# Mutating a minibinder against a lipocalin-like domain-containing protein from Runella

Target sequence: MKKLLAQGVVTLLTLLAINHALSAQSIVGAWKRTAIITNYSDGKTTDDMAELTKAMPCTADIVYVFEANGNLSMRVPKGCPIPTVLSTWKLNGSTLTTSMKDLTNTDQVSISGNTMTTTHAYSPQDKYVPKGAKSMKIIYKKD

Starting binder: MKKFTKEELREFLKKMKKEKGYFLPIFVDPDDPEDIDSLEEFYKEYAEKFPDVTLEKFLQLLRV

Predicted starting complex, target first:
């Protein structure tokens, strides 16, 4: 009985550890944003990536690099007027935390194949939210 | 149609940071002059095409 229980627990813990490592590995790499979707309480949605690329085509070529060491950086095309800063990321289960100095953001993340989706559900404590916005998500494609 | 100045952009970000309901994009540091200069240039180009954009909506474009 003790042998079988110990074997079962080790097997389960090993499977959980493998899945956790594979999740962390799958976010590591280079990504391009393809959609910025806001869902509103009235049921409407917008995709601001289409408007952004119409105004500034270079924004479609920005690459967001999630490094294994926890650094998050941007590769911005020359002449593209987008702020380029370094931040950090940490993934705990499906919760992605990004930080720059004392600024922190938290999103839910889902990765399926070469697609990553980050989601922020707005709460009553969230300030400076676009009027009527319920949630937003960013869809990335692996570069 | 109001176009926000560089100082108004900077003060808006500082107010958001101070008020702790913060969900703002990580890639802009309101205390870094180079970040604010880049943000102003980005805003000017975007607002030329979308002059009615609110700051909340505009800043969502920078989220990760």
């Amino acid at each position: 009985m003790k042998k079988l229980l110990a074997q079962g627990v080790v097997t389960l813990l090993t499977l959980l550890a493998i899945n956790h490592a594979l999740s962390a590995q799958s976010i590591v790499g280079a990504w391009k944003r393809t959609a910025i979707i806001t869902n509103y309480s009235d049921g409407k949605t917008t995709d601001d990536m289409a408007e952004l690329t119409k105004a500034m085509p270079c924004t479609a070529d920005i690459v967001y690099v999630f490094e294994a060491n926890g650094n998050l950086s941007m590769r911005v095309p020359k002449g593209c007027p987008i702020p380029t800063v370094l931040s950090t990321w940490k993934l705990n289960g499906s919760t992605l935390t990004t930080s720059m100095k004392d600024l922190t953001n938290t999103d839910q993340v889902s990765i399926s194949g070469n697609t990553m989706t980050t989601t922020h559900a707005y709460s009553p404590q969230d300030k400076y939210v676009p009027k009527g916005a319920k949630s937003m998500k960013i869809i990335y494609k692996k570069d | 149609m109001k176009k926000f100045t560089k100082e108004e952009l900077r003060e808006f970000l500082k107010k958001m940071k101070k008020e702790k309901g913060y969900f703002l994009p990580i890639f802009v540091d309101p205390d870094d002059p180079e970040d604010i200069d880049s943000l102003e240039e980005f805003y000017k180009e975007y607002a030329e095409k979308f002059p009615d954009v609110t700051l909340e909506k505009f800043l969502q474009l920078l989220r990760v």

All structures and outcomes described here come from computation, and no affinity was measured.

## Phe12 to Leu and Leu39 to Ala

Shrinking these residues in the binder's first and second helices was predicted to impair binding greatly. Leu12 still lay against target Tyr128, but binder Lys15 and Glu19 stopped packing there, and Ala39 lost a faint contact with target Pro83. Either smaller side chain may have loosened the helices. The starting design remained the incumbent.

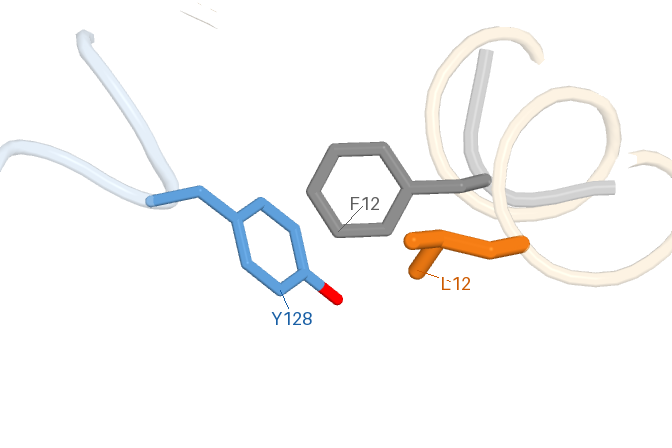
Phe12 to Leu beside target Tyr128, with the old side chain gray, the new one orange and the target blue. In every panel, a dashed line is a polar contact in that particular model; the discussion ignores those that don't recur across predictions.

## Ile26 to Val and Glu56 to Pro

Predicted binding improved, making this variant the incumbent. In the binder's central loop, residue 26 moved from target Thr98 and Asn105 to Met74 and Val85, plausibly better partners for a hydrophobic side chain. In the third helix, Pro56 kept glutamate's contacts with target Tyr128, Val129 and Pro130 while removing a charge. Either mutation could have been responsible.

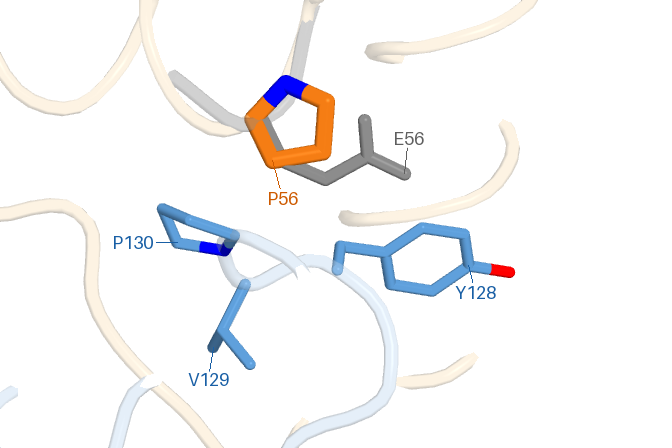
Glu56 to Pro against target Tyr128, Val129 and Pro130.

## Glu19 to Met and Tyr46 to Phe

The pair brought a large predicted loss and was discarded. The variant could not be placed reliably on the target. Glu19, in the first helix, had formed a salt bridge with target Lys127 and a hydrogen bond with Tyr128, roles ill suited to methionine. Tyr46, in the second, had covered target Leu52, Ala55 and Met56, packing that offered no obvious reason to need its hydroxyl.

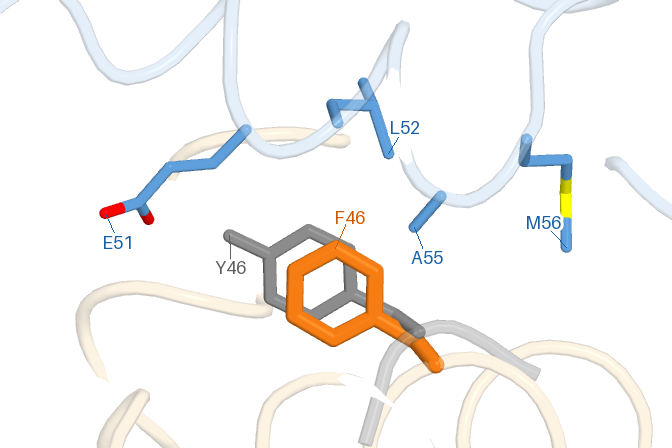
Tyr46 to Phe near target Glu51, Leu52, Ala55 and Met56.

## Lys17 to Tyr and Tyr22 to Ser

Predicted binding was essentially unchanged, so the incumbent stayed. Tyr17 rested on target Leu103 as lysine had, while Ser22 replaced a loosely engaged loop ring and settled against target Tyr128.

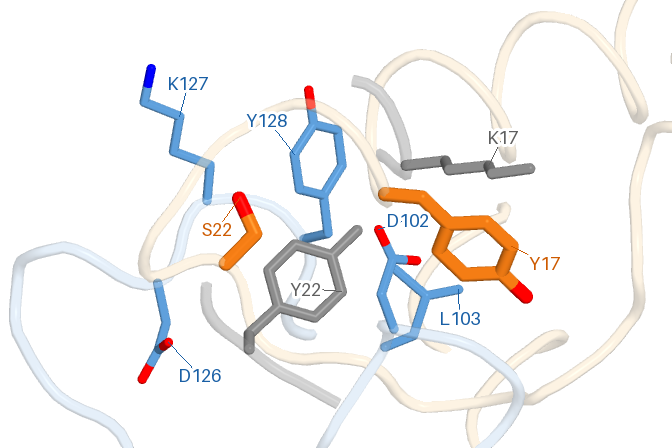
Lys17 to Tyr and Tyr22 to Ser near target Leu103 and Tyr128.

## Phe12 to Tyr and Phe23 to Asn

These mutations were predicted to boost binding, and both were kept. Tyr12 preserved the aromatic contact with target Tyr128, and residue 23 only grazed the target before and after. The benefit may have come from loop rearrangement: binder Leu24 gained a hydrogen bond between its backbone and that of target Thr104, and binder Asp32 formed a salt bridge with target Lys101.

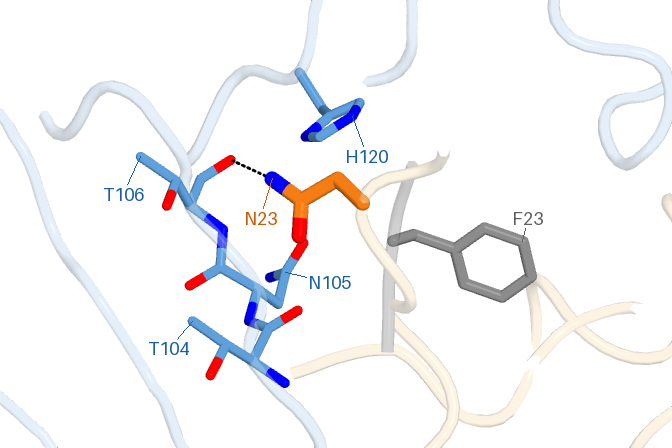
Phe23 to Asn near target Thr104, Asn105 and Thr106, with the old binder superimposed on the new pose.

## Phe27 to Val and Phe58 to Leu

The predicted effect was neutral, and neither mutation was kept. Phe27 had reached from the loop across a broad target patch including Val85, Met100 and Leu103, whereas valine retained only Val85. That extensive packing apparently added little. Residue 58 had no lasting target contact in either form.

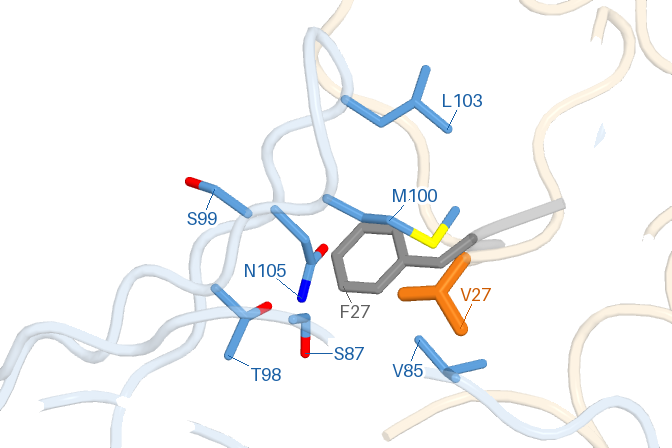
Phe27 to Val facing target Val85, Thr98, Met100 and Leu103.

## Tyr12 to Phe, Asn23 to Asp, Asp29 to Glu and Lys49 to His

Predicted binding was sharply reduced, and the incumbent stood. No dependable complex emerged to show why. Asp23 added a charge to the loop, Glu29 lengthened a side chain that had paired with target Lys101, and His49 put a ring where lysine had met target Ala55.

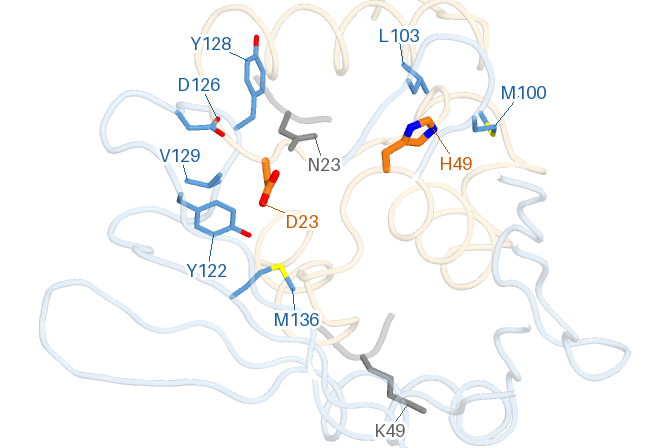
Asn23 to Asp and Lys49 to His overlaid on the earlier pose, with target Leu103, Tyr122 and Tyr128.

## Tyr22 to Pro and Leu24 to Ala

These loop mutations left predicted binding about level and were set aside. The backbone hydrogen bond to target Thr104 passed from residue 24 to Pro22, perhaps offsetting the loss of leucine's packing against target Leu103.

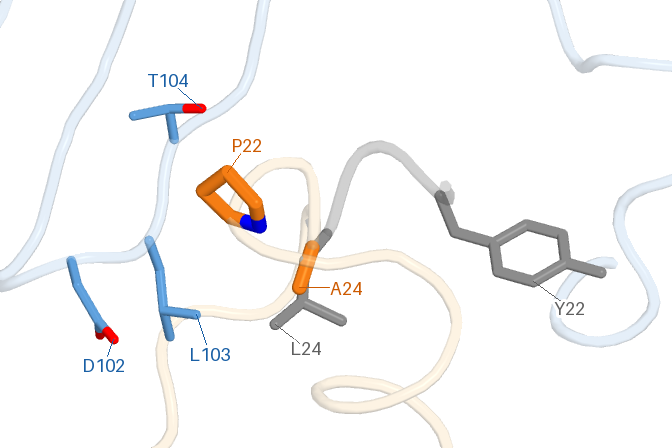
Tyr22 to Pro and Leu24 to Ala near target Leu103 and Thr104, with the old binder superimposed on the new pose.

## Met16 to Gln, Val26 to Leu, Asp35 to Trp and Tyr46 to His

The predicted effect was strongly negative, and the variant, whose placement was uncertain, was dropped. Met16 had leaned on target Tyr128, while binder Tyr46 had hydrogen-bonded to target Glu51 and covered Leu52, Ala55 and Met56. More polar replacements may have suited these surfaces poorly, although added bulk at binder positions 26 and 35 could also have interfered.

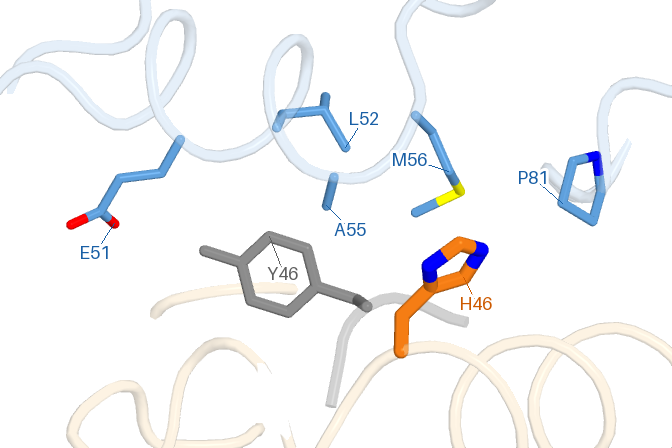
Tyr46 to His overlaid on the earlier pose, beside target Glu51, Leu52, Ala55 and Met56.

## Lys15 to Arg, Tyr22 to Phe, Leu61 to Ile and Arg63 to Glu

This set was predicted to diminish binding severely and was rejected. Near the binder's C-terminus, Arg63 had formed a salt bridge with target Asp107 and hydrogen bonds with Asn105 and His120. Glutamate lost them all, making charge reversal at an acidic site the likeliest cause, though it was not tested alone. Binder Ile61 still touched target Leu52.

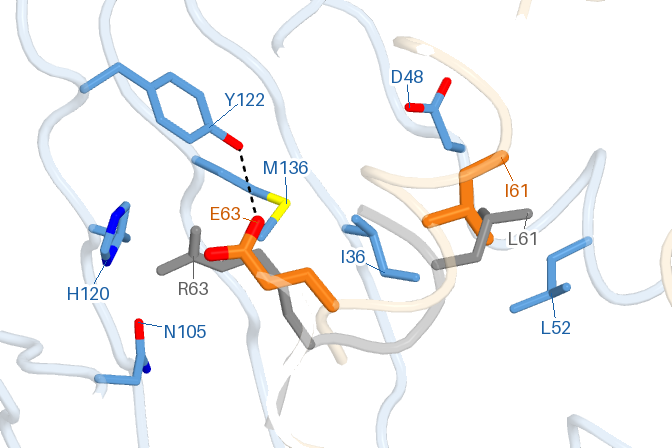
Arg63 to Glu and Leu61 to Ile among target Asp48, Leu52, Asn105 and His120.

## Glu19 to Asp, Gly21 to Ser, Tyr22 to Ser and Phe27 to Val

Together these gave a predicted gain, and all four entered the incumbent. Loop positions 21 and 22, previously disengaged, now both hydrogen-bonded to target Asp126, and binder Ser22 also bonded to target His120. Binder Asn23 gained a hydrogen bond to target Tyr122. Asp19 kept glutamate's partners, while Val27 gave up most of the ring's packing. The new polar network probably helped, although Ser22 and Val27 had each appeared in a neutral variant.

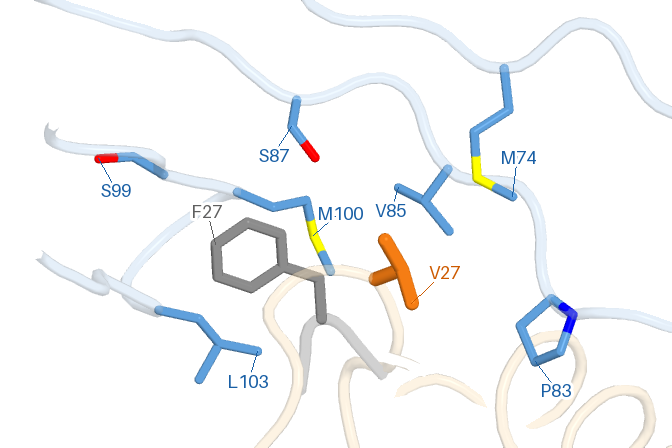
Phe27 to Val near target Met74, Pro83, Val85 and Met100.

## Lys17 to Tyr and Asp35 to Asn

Predicted binding held steady, and the incumbent was retained. Residue 17 exchanged its salt bridge with target Asp102 for a hydrogen bond, while binder Lys20 took over the charge pairing, possibly compensating. Asn35, in the second helix, bonded to the backbone of target Thr84.

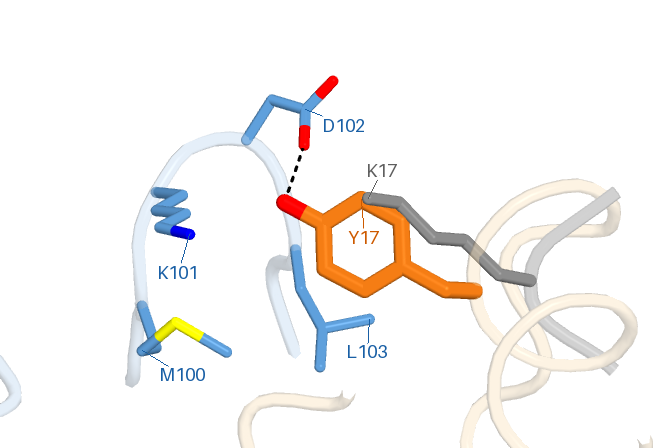
Lys17 to Tyr beside target Asp102 and Leu103.

## Phe42 to Asn and Leu61 to Ala

A large predicted loss ruled this variant out. From the second helix, Phe42 had spanned target Leu52, Met56, Pro81, Ile82 and Pro83, whereas asparagine reached only Pro81. Binder Ala61 still met target Leu52, so uncovering the hydrophobic patch beneath the ring seemed the stronger explanation.

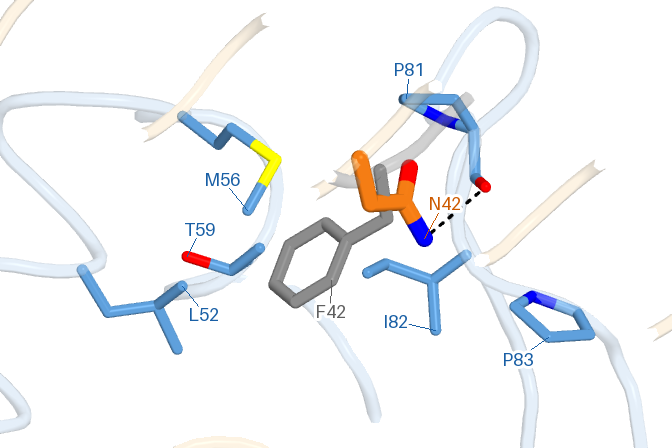
Phe42 to Asn among target Leu52, Met56, Pro81, Ile82 and Pro83.

## Val27 to Phe and Asp29 to Ile

These loop mutations were predicted to impair binding markedly and were not adopted. Ile29 could not maintain aspartate's salt bridge to target Lys101, and binder Lys17 lost its own to target Asp102. The restored Phe27 packed only against target Val85, suggesting that the altered loop no longer seated the ring as before.

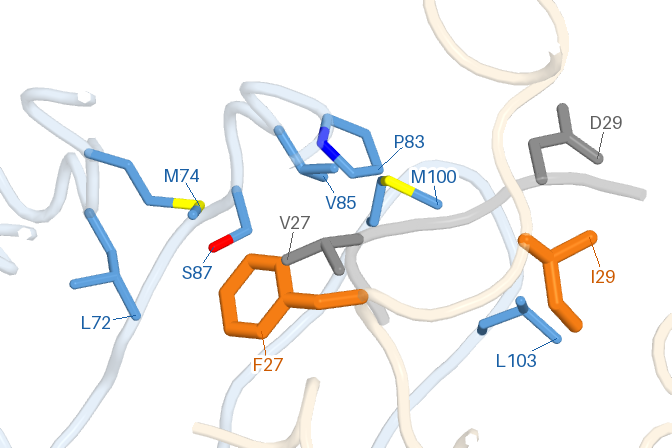
Val27 to Phe and Asp29 to Ile near target Val85, Met100 and Leu103.

## Asp19 to Tyr and Leu61 to Phe

There was no appreciable predicted effect, and the incumbent stayed. Tyr19 gave up the salt bridge to target Lys127 but still packed against Tyr128 and bonded to the Gln125 backbone. In the third helix, Phe61 kept leucine's contacts and added target Asp48, suggesting room for a larger hydrophobic group.

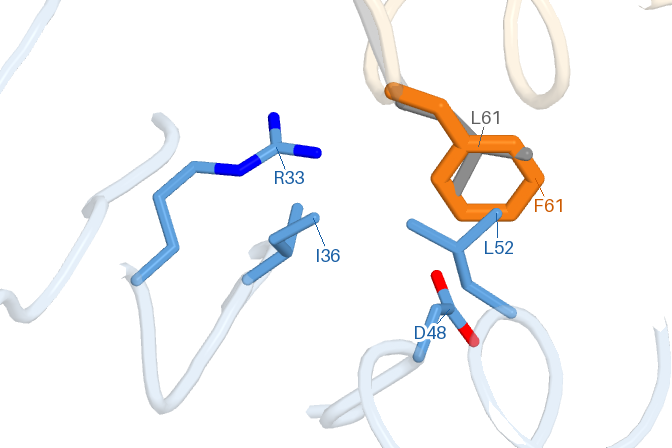
Leu61 to Phe beside target Arg33, Ile36, Asp48 and Leu52.

## Lys15 to Arg and Val27 to Asn

Predicted binding was much the same, so neither mutation was carried forward. Arg15 lay against target Tyr128 as lysine had. Asn27 touched target Val85, with no evident penalty for polarity at this lightly engaged loop position.

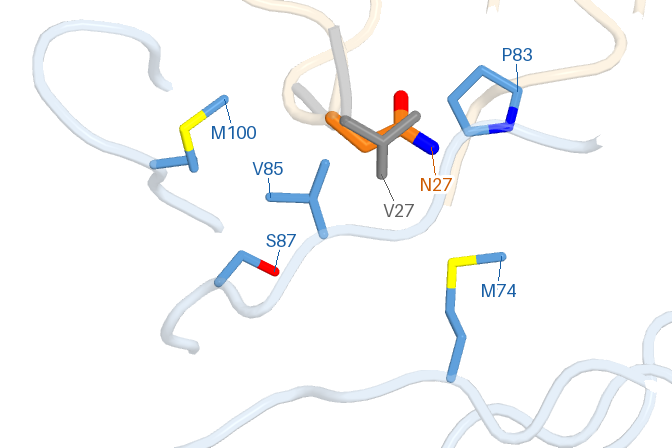
Val27 to Asn near target Met74, Val85 and Met100.

## Lys15 to Arg, Asp29 to Met, Phe50 to Met and Leu61 to Gly

This combination greatly reduced predicted binding and was discarded. Met29 lost the salt bridge to target Lys101, Met50 lost contact with target Glu51, and Gly61 had no side chain to offer target Leu52. Glycine may also have destabilized the third helix. Since Arg15 had been tolerated before, the other three were likelier causes.

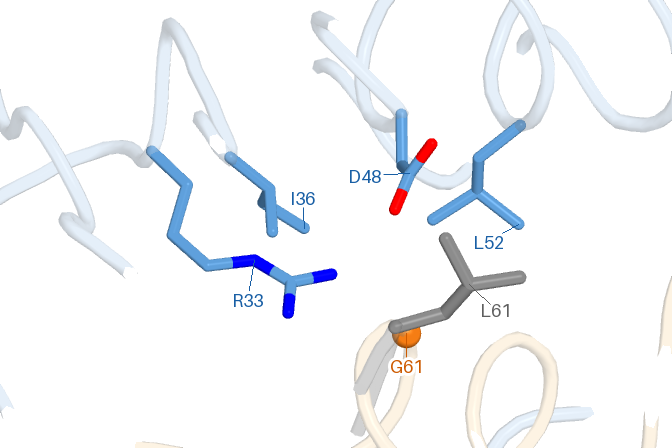
Leu61 to Gly beside target Arg33, Ile36, Asp48 and Leu52.

## The resulting design

The best design combined Phe12 to Tyr, Glu19 to Asp, Gly21 to Ser, Tyr22 to Ser, Phe23 to Asn, Ile26 to Val, Phe27 to Val and Glu56 to Pro. Its interface was modelled with confidence, and its predicted binding far surpassed that of the starting design.

Final binder: MKKFTKEELREYLKKMKKDKSSNLPVVVDPDDPEDIDSLEEFYKEYAEKFPDVTLPKFLQLLRV

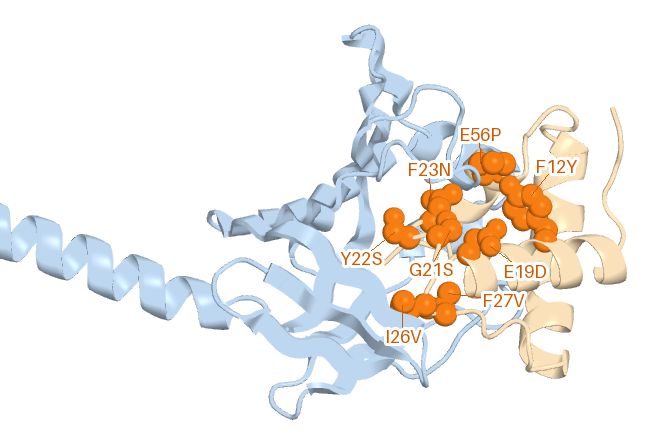
The final complex, with the target pale blue, the binder pale orange and the mutated side chains as orange spheres.

## What the predictions favor

Because mutations always came in groups, preferences at single positions are inferences. The predictions favor aromatic binder residues at 42 and 46, specifically phenylalanine and tyrosine, over the hydrophobic surface around target Leu52, supported by leucine or phenylalanine at binder position 61. They also favor complementary charges, with binder Arg63 facing target Asp107 and binder Asp29 facing target Lys101.

Small polar residues at binder positions 21 to 23 appear to suit target His120, Tyr122 and Asp126, while binder Tyr12, Met16 and Pro56 pack around target Tyr128. Binder positions 17 and 27 allow more variety, depending on their neighbors. The changes the predictions most discourage are reversing the charge at 63, replacing Asp29 or Tyr46, making 42 small and polar, and trimming 61 to alanine or glycine.